Mutating a nanobody against a Klebsiella synthase

The target was 2-amino-3,7-dideoxy-D-threo-hept-6-ulosonate synthase from Klebsiella pneumoniae, represented by a sequence that may be one domain of the enzyme: MELGADVIKTRFTGSPEDRLIVEAAGVPVLALGGPKTGIDGYFKFVQHCMQMGAKGVAVGRNITQDPQPAKVVAGLNAIIHENATAEDAYSLYMAK

The site lay on helices and loops toward the end of this chain. The binder was a 112-residue nanobody, which began as: EVQLVESGGGLVQAGGSLRLSCVASGITVSEHRLAWYRQPPGNERDWVATIGPRYTLYADSVKGRFTVSRDNAKNTLYLQMNSLEPEDTATYYCWDKDTKIWGQGTLVTVSS

Folding the sequences together gives this model.
Amino acid sequence: MELGADVIKTRFTGSPEDRLIVEAAGVPVLALGGPKTGIDGYFKFVQHCMQMGAKGVAVGRNITQDPQPAKVVAGLNAIIHENATAEDAYSLYMAK
Amino acid sequence: EVQLVESGGGLVQAGGSLRLSCVASGITVSEHRLAWYRQPPGNERDWVATIGPRYTLYADSVKGRFTVSRDNAKNTLYLQMNSLEPEDTATYYCWDKDTKIWGQGTLVTVSS
Repeated sequence: MELGADVIKTRFTGSPEDRLIVEAAGVPVLALGGPKTGIDGYFKFVQHCMQMGAKGVAVGRNITQDPQPAKVVAGLNAIIHENATAEDAYSLYMAK
Repeated sequence: EVQLVESGGGLVQAGGSLRLSCVASGITVSEHRLAWYRQPPGNERDWVATIGPRYTLYADSVKGRFTVSRDNAKNTLYLQMNSLEPEDTATYYCWDKDTKIWGQGTLVTVSS
């Protein structure tokens, strides 16, 4: 368990009740979870988690297994660090 | 009534520059998320750039050559296009993401 640090990783559901997770934690939270079948749905989930008060997401296969991993990272950075929307991240991902 | 009116398009040789304008009415450009799209002849509209309250984003194909900006006093969005290439030939559209209103477009033709 990696909970000796001042950050908690926990699964979000995508619903407004996820705010309760952040409120109860008392420390910064990294969100786990999200849909596995589409990058557009994943960006919407990440935006939701940030809106609920998460400090970021814990990622793995959504980046490493995507055909365009650099564009996934660009989209996530826009949402997490630039306060961009999921639609903006999707635009970055799809852009030629 | 929300309106977006693009201007500044024209014929330019490769390597040249143009600045497009999008004059807005019915919204305050500083408070909205606005975007430029372009439609090459015979193709679908492609996203070019977005400007939000505190950020700008660019398609990879235009990054480093195009700059989106706004002038709040004139309620106007700009697209500065440098180092133009024939592949940039398209009708350019301004779009307000918050109201879903499109401008009517301005044609840019880049000749080799």

Residues are numbered sequentially along each chain, not by an antibody scheme. All structures and effects on binding were computed, and none was tested in the laboratory.

In the starting model, the target's Asp88 met the binder's Tyr55 and Leu57 from CDR2 and Lys97 from CDR3, while Arg33 of CDR1 rested on target Thr85. From the binder's framework, Trp47 covered target Ser91, Leu92 and Ala95, Asp46 and Asp60 formed salt bridges with target Lys96 and Lys71, respectively, and Ser61 shared a backbone hydrogen bond with Lys96.

The first variant was T50R/Y55L, both in CDR2. Thr50 had grazed target Asp88, while Tyr55 had lain against Ala84 and hydrogen-bonded to Asp88. The variant scored below the starting design, which remained the reference, meaning the best design so far. It had no reliable docked pose, and either the lost hydrogen bond or crowding by arginine could have been responsible.

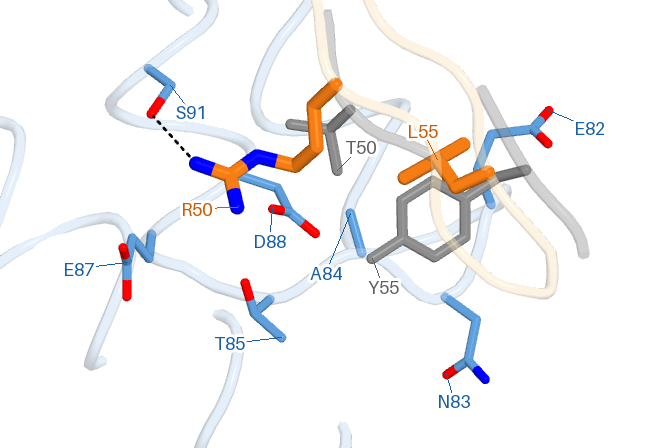
T50R/Y55L beside target residues including Ala84 and Asp88, with old side chains in gray, new ones in orange and the target's residues in blue. Each close-up shows one of several predicted models, with close polar atoms joined by dashes; the text follows the consensus of the predictions, so the two can differ.

R33K/L57F changed the arginine on target Thr85 and the leucine against target Asp88 and Leu92. Predicted affinity fell. The model could not place this nanobody with confidence. Since charge was kept at one position and hydrophobicity at the other, side-chain shape may have mattered.

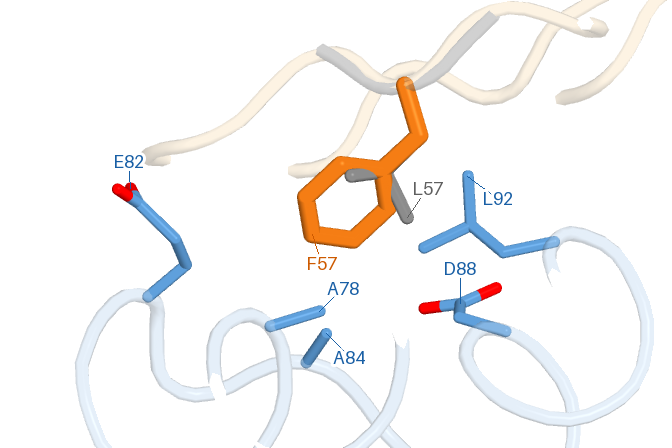
L57F laid onto the reference pose, near target Ala78, Asp88 and Leu92.

Y55R/L57F paired the same phenylalanine with arginine at position 55, replacing side chains that both touched target Asp88. It ranked lower than the reference. No dependable complex emerged, so offering the aspartate a positive charge was apparently not enough in this combination.

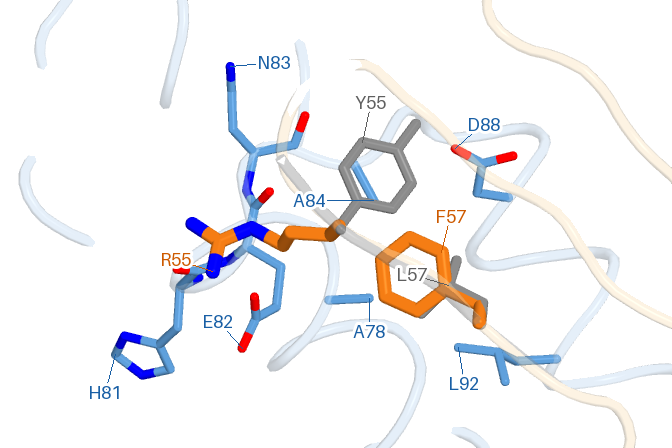
Y55R/L57F overlaid on the reference pose, near target Glu82, Ala84, Asp88 and Leu92.

H32N/R54G altered residues in CDR1 and CDR2 that had no lasting contact with the target. The modelled interaction got stronger, and this variant became the reference. Neither new residue engaged the target steadily, although binder Lys97 now also leaned on target Glu87. The contacts explained little, and the effect may have come through loop conformation.

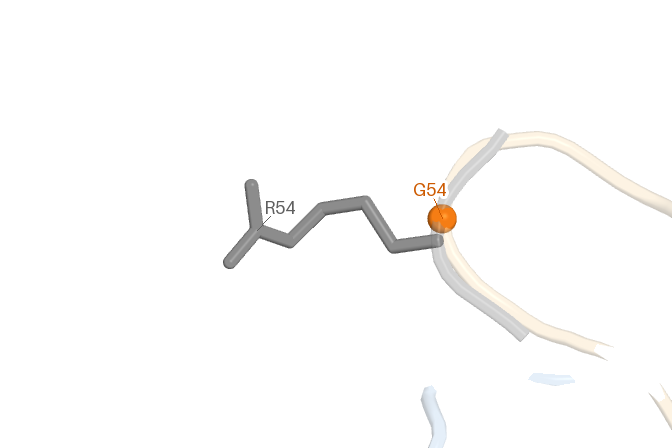
R54G, with no target residue near enough to be drawn.

Y55W/K97G enlarged the ring on target Ala84 and Asp88 and removed the lysine that touched Glu87 and formed a salt bridge with Asp88. Predicted affinity was about the same, and the reference was kept. Trp55 lay against target Glu82, Ala84 and Asp88 and hydrogen-bonded to the Glu82 backbone. Gly97 made no steady contact, and binder Leu57 lost Asp88. Gains and losses may have cancelled.

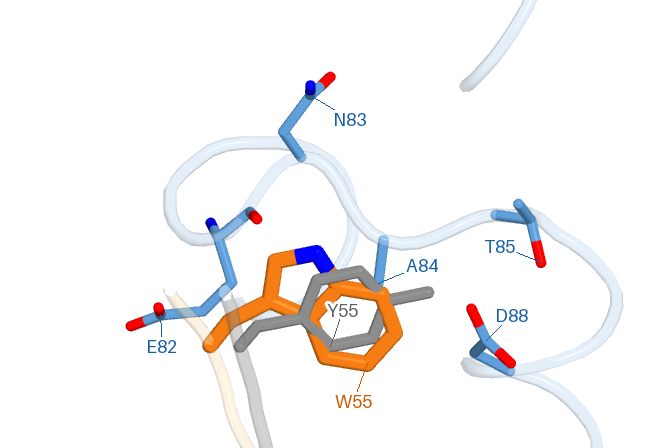
Y55W beside target Glu82, Ala84 and Asp88.

S30R/K97N replaced that same lysine, along with a CDR1 serine that had no steady target partner. The variant scored above the reference and took its place. Arg30 made no stable contact and Asn97 only brushed target Glu87, while binder Ser61 gained a hydrogen bond to the backbone of target Lys96. The lysine's salt bridge thus seemed dispensable, though neither mutation could be credited alone.

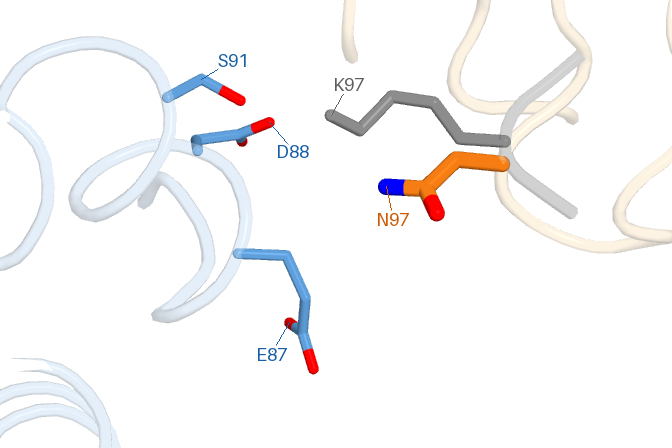
K97N beside target Glu87, Asp88 and Ser91.

E31D shortened an acidic CDR1 residue that had no persistent contact with the target. It ranked about level with the reference and was not carried forward. Asp31 found no partner either, as might be expected of a conservative change outside the interface.

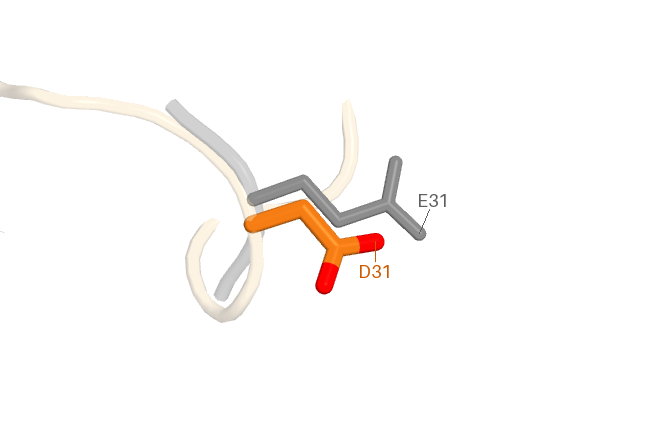
E31D, with no target residue within drawing range.

In Y55Q/Y58V, both mutations replaced CDR2 tyrosines. Tyr55 by then touched target Glu82 as well as Ala84 and Asp88, whereas Tyr58 just reached target Leu92. By the model, the variant was far less likely to bind. Its pose was uncertain. Glutamine can form hydrogen bonds but lacks a broad ring for packing, a plausible cost that could not be separated from that of Val58.

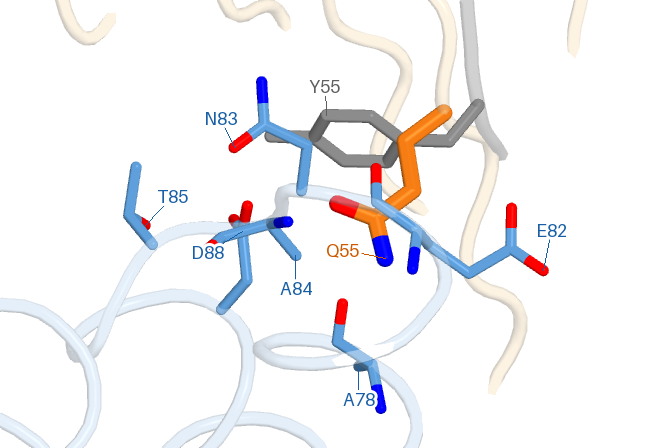
Y55Q placed on the reference pose, near target Glu82, Ala84 and Asp88.

R33G removed the CDR1 side chain that rested on target Thr85. Predicted affinity fell sharply. The model settled on no convincing complex. As a lone mutation, this pointed to Arg33 itself, whose reach and positive charge probably suited the acidic surface next to Thr85. Glycine may also have loosened the loop.

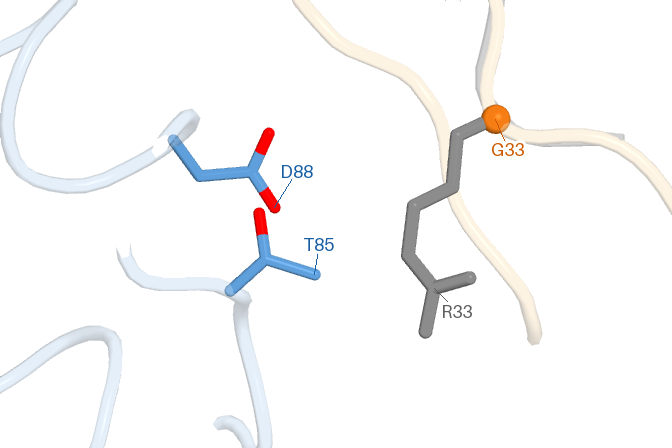
R33G laid onto the reference pose, beside target Thr85 and Asp88.

G54Y/A59W put aromatic rings at two CDR2 positions, where Gly54 had skimmed target Glu82 and Ala59 had lightly touched target Ala95 and Lys96. The variant ranked far lower. No trustworthy pose was found, perhaps because one or both rings needed more room than the interface allowed.

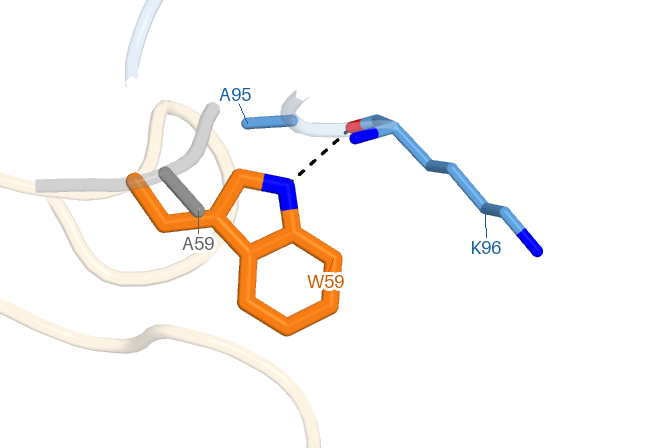
A59W beside target Ala95 and Lys96.

L57Y/N97T changed the leucine then lying against target Ala78, Asp88 and Leu92, and the asparagine at the edge of target Glu87. The modelled interaction got much weaker. Tyr57 kept Ala78 and Leu92 and hydrogen-bonded to Glu82 but left Asp88, while Thr97 settled against Glu87. Binder Asp60 gained a backbone hydrogen bond with target Lys96, and Ser61 lost its recently acquired bond there. The larger ring may have shifted the fit at a cost the new bonds did not repay.

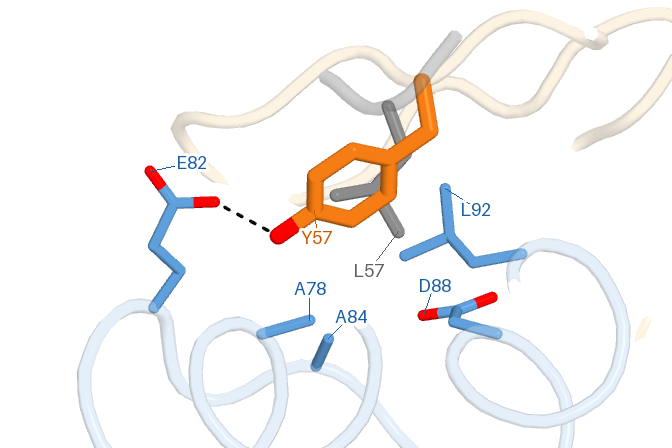
L57Y among target Ala78, Glu82, Asp88 and Leu92.

T50V exchanged a hydroxyl for a methyl group on the CDR2 residue that grazed target Asp88. Predicted affinity rose, making this the new reference. Val50 now sat against Asp88. Binder Arg33 gained a hydrogen bond to target Thr85, Tyr55 traded target Glu82 for Asn83, and Leu57 lost target Leu92. Valine has nearly the shape of threonine, so it probably filled the space without the cost of burying a polar group.

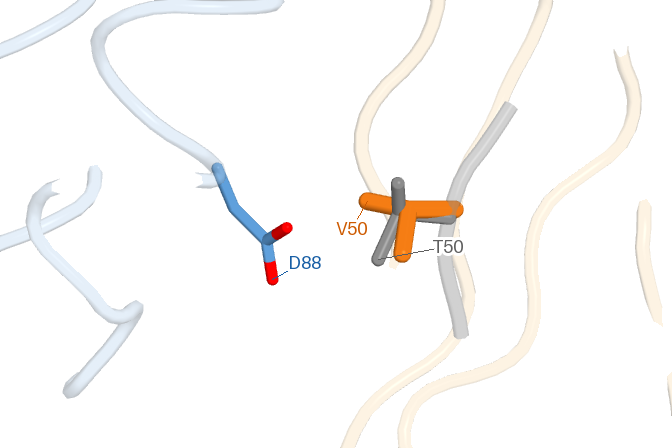
T50V beside target Asp88.

A59S added a hydroxyl to the CDR2 alanine in faint contact with target Ala95 and Lys96. This variant scored far below the reference. It could not be docked reliably, so no contacts explained the drop. Together with the earlier tryptophan variant, it suggested that position 59, next to the binder's Asp60 and Ser61, needed to be both small and nonpolar.

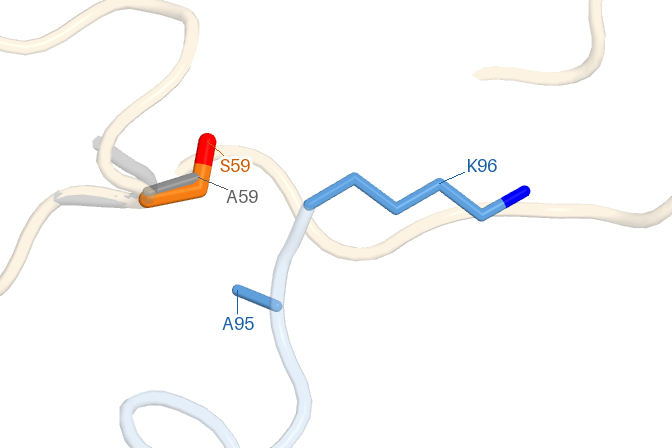
A59S overlaid on the reference pose, beside target Ala95 and Lys96.

G54S/Y55P replaced the glycine near target Glu82 and the tyrosine spanning target Asn83, Ala84 and Asp88. Binding became much less likely, by the model, and no clear pose remained. Proline offers neither an aromatic face nor a hydrogen-bond donor, and both mutations could have restricted the CDR2 backbone.

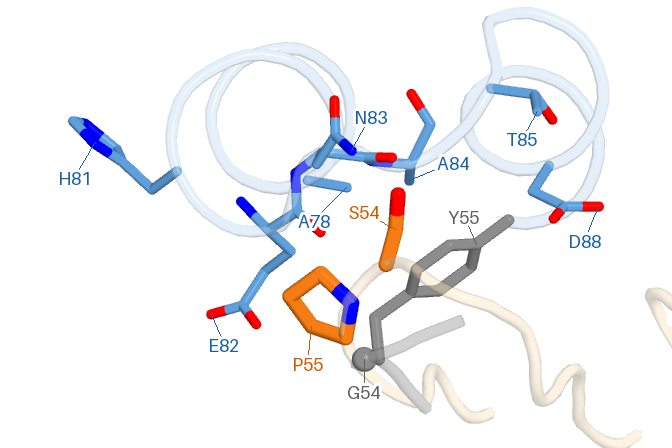
G54S/Y55P placed on the reference pose, near target Glu82, Asn83, Ala84 and Asp88.

R33Y/Y55F removed the hydroxyl with which Tyr55 bonded to target Asp88. It also replaced Arg33, which in this reference hydrogen-bonded to target Thr85 and formed salt bridges with Glu87 and Asp88. The variant ranked far lower and lacked a credible pose. Losing polar partners for the acidic patch was a likely cause, although the hydroxyl's own share was not isolated.

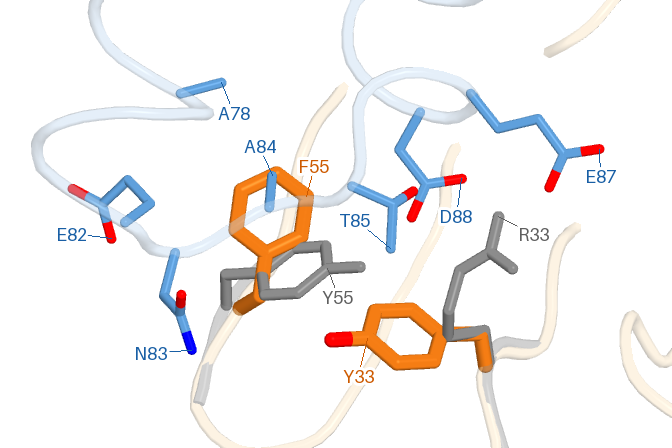
R33Y/Y55F laid onto the reference pose, near target Thr85, Glu87 and Asp88.

V29I/V50T enlarged a CDR1 valine with no steady target contact and returned the valine on target Asp88 to threonine. The modelled interaction weakened. Thr50 only skimmed Asp88, Arg33 lost its hydrogen bond to target Thr85, and Tyr55 left target Asn83. Leu57 regained target Leu92 and Asn97 bonded to target Glu87, but these apparently did not make up for the looser fit at position 50.

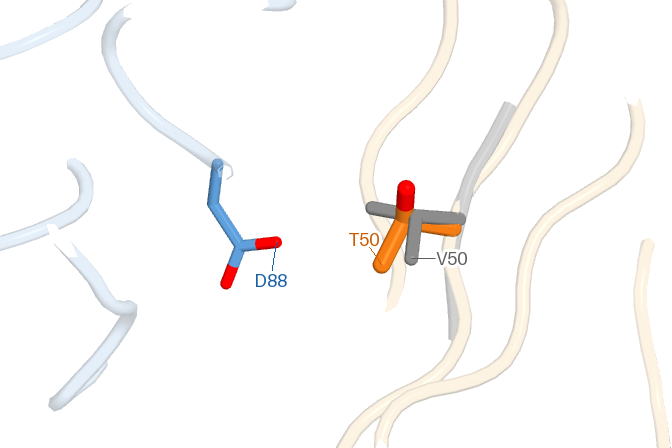
V50T, from V29I/V50T, beside target Asp88.

N32H/V50T made the same reversal at the contact with target Asp88 and restored histidine in place of Asn32, which had no stable target partner. Predicted affinity fell steeply. Thr50 again scarcely reached Asp88, and His32 made no steady contact. Binder Asp46 lost its packing against target Lys96, Tyr55 moved from target Asn83 to Glu82, and Leu57 from target Ala78 to Leu92. The larger drop than with V29I/V50T hinted that Asn32 helped indirectly.

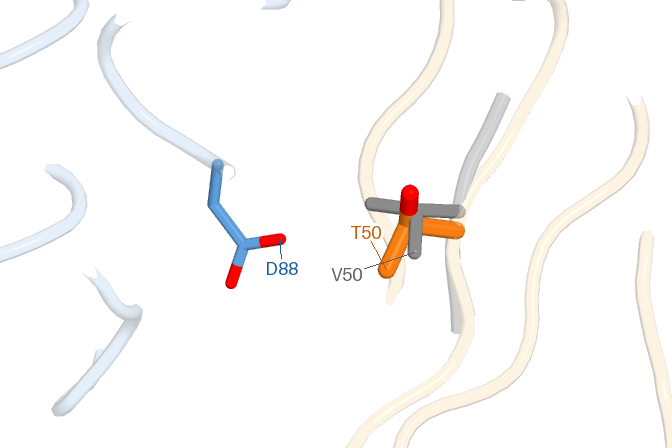
V50T, from N32H/V50T, beside target Asp88.

The best design overall carried S30R/H32N/T50V/R54G/K97N and ranked far higher than the start, with a moderately confident predicted interface. Its sequence was: EVQLVESGGGLVQAGGSLRLSCVASGITVRENRLAWYRQPPGNERDWVAVIGPGYTLYADSVKGRFTVSRDNAKNTLYLQMNSLEPEDTATYYCWDNDTKIWGQGTLVTVSS

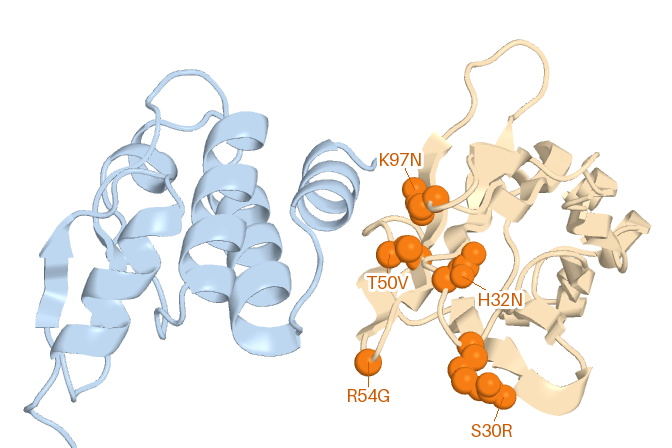
The whole final complex, with the target in pale blue, the binder in pale orange and side chains that differ from the start as orange spheres.

The predictions favored a binder that surrounded target Asp88 with both polar partners and close packing. That meant arginine at binder position 33, reaching target Thr85, Glu87 and Asp88, with valine at 50 and leucine at 57. Position 55 appeared to want an aromatic hydrogen-bond donor, with tyrosine retained and tryptophan tolerated alongside K97G. Binder Lys100 supplied a salt bridge to target Glu87. In the framework, Trp47 covered target Ser91, Leu92 and Ala95, while Asp46, Asp60 and Ser61 held the target's lysines, although none of these binder residues was varied.

The predictions also favored keeping alanine at binder position 59, along with the paired mutations H32N/R54G and S30R/K97N, despite their sparse direct contacts. The clearest things to avoid were glycine at 33 and serine at 59. Aromatic rings at 57 and nonaromatic residues at 55 were disfavored too, though they were only ever tried together with another mutation.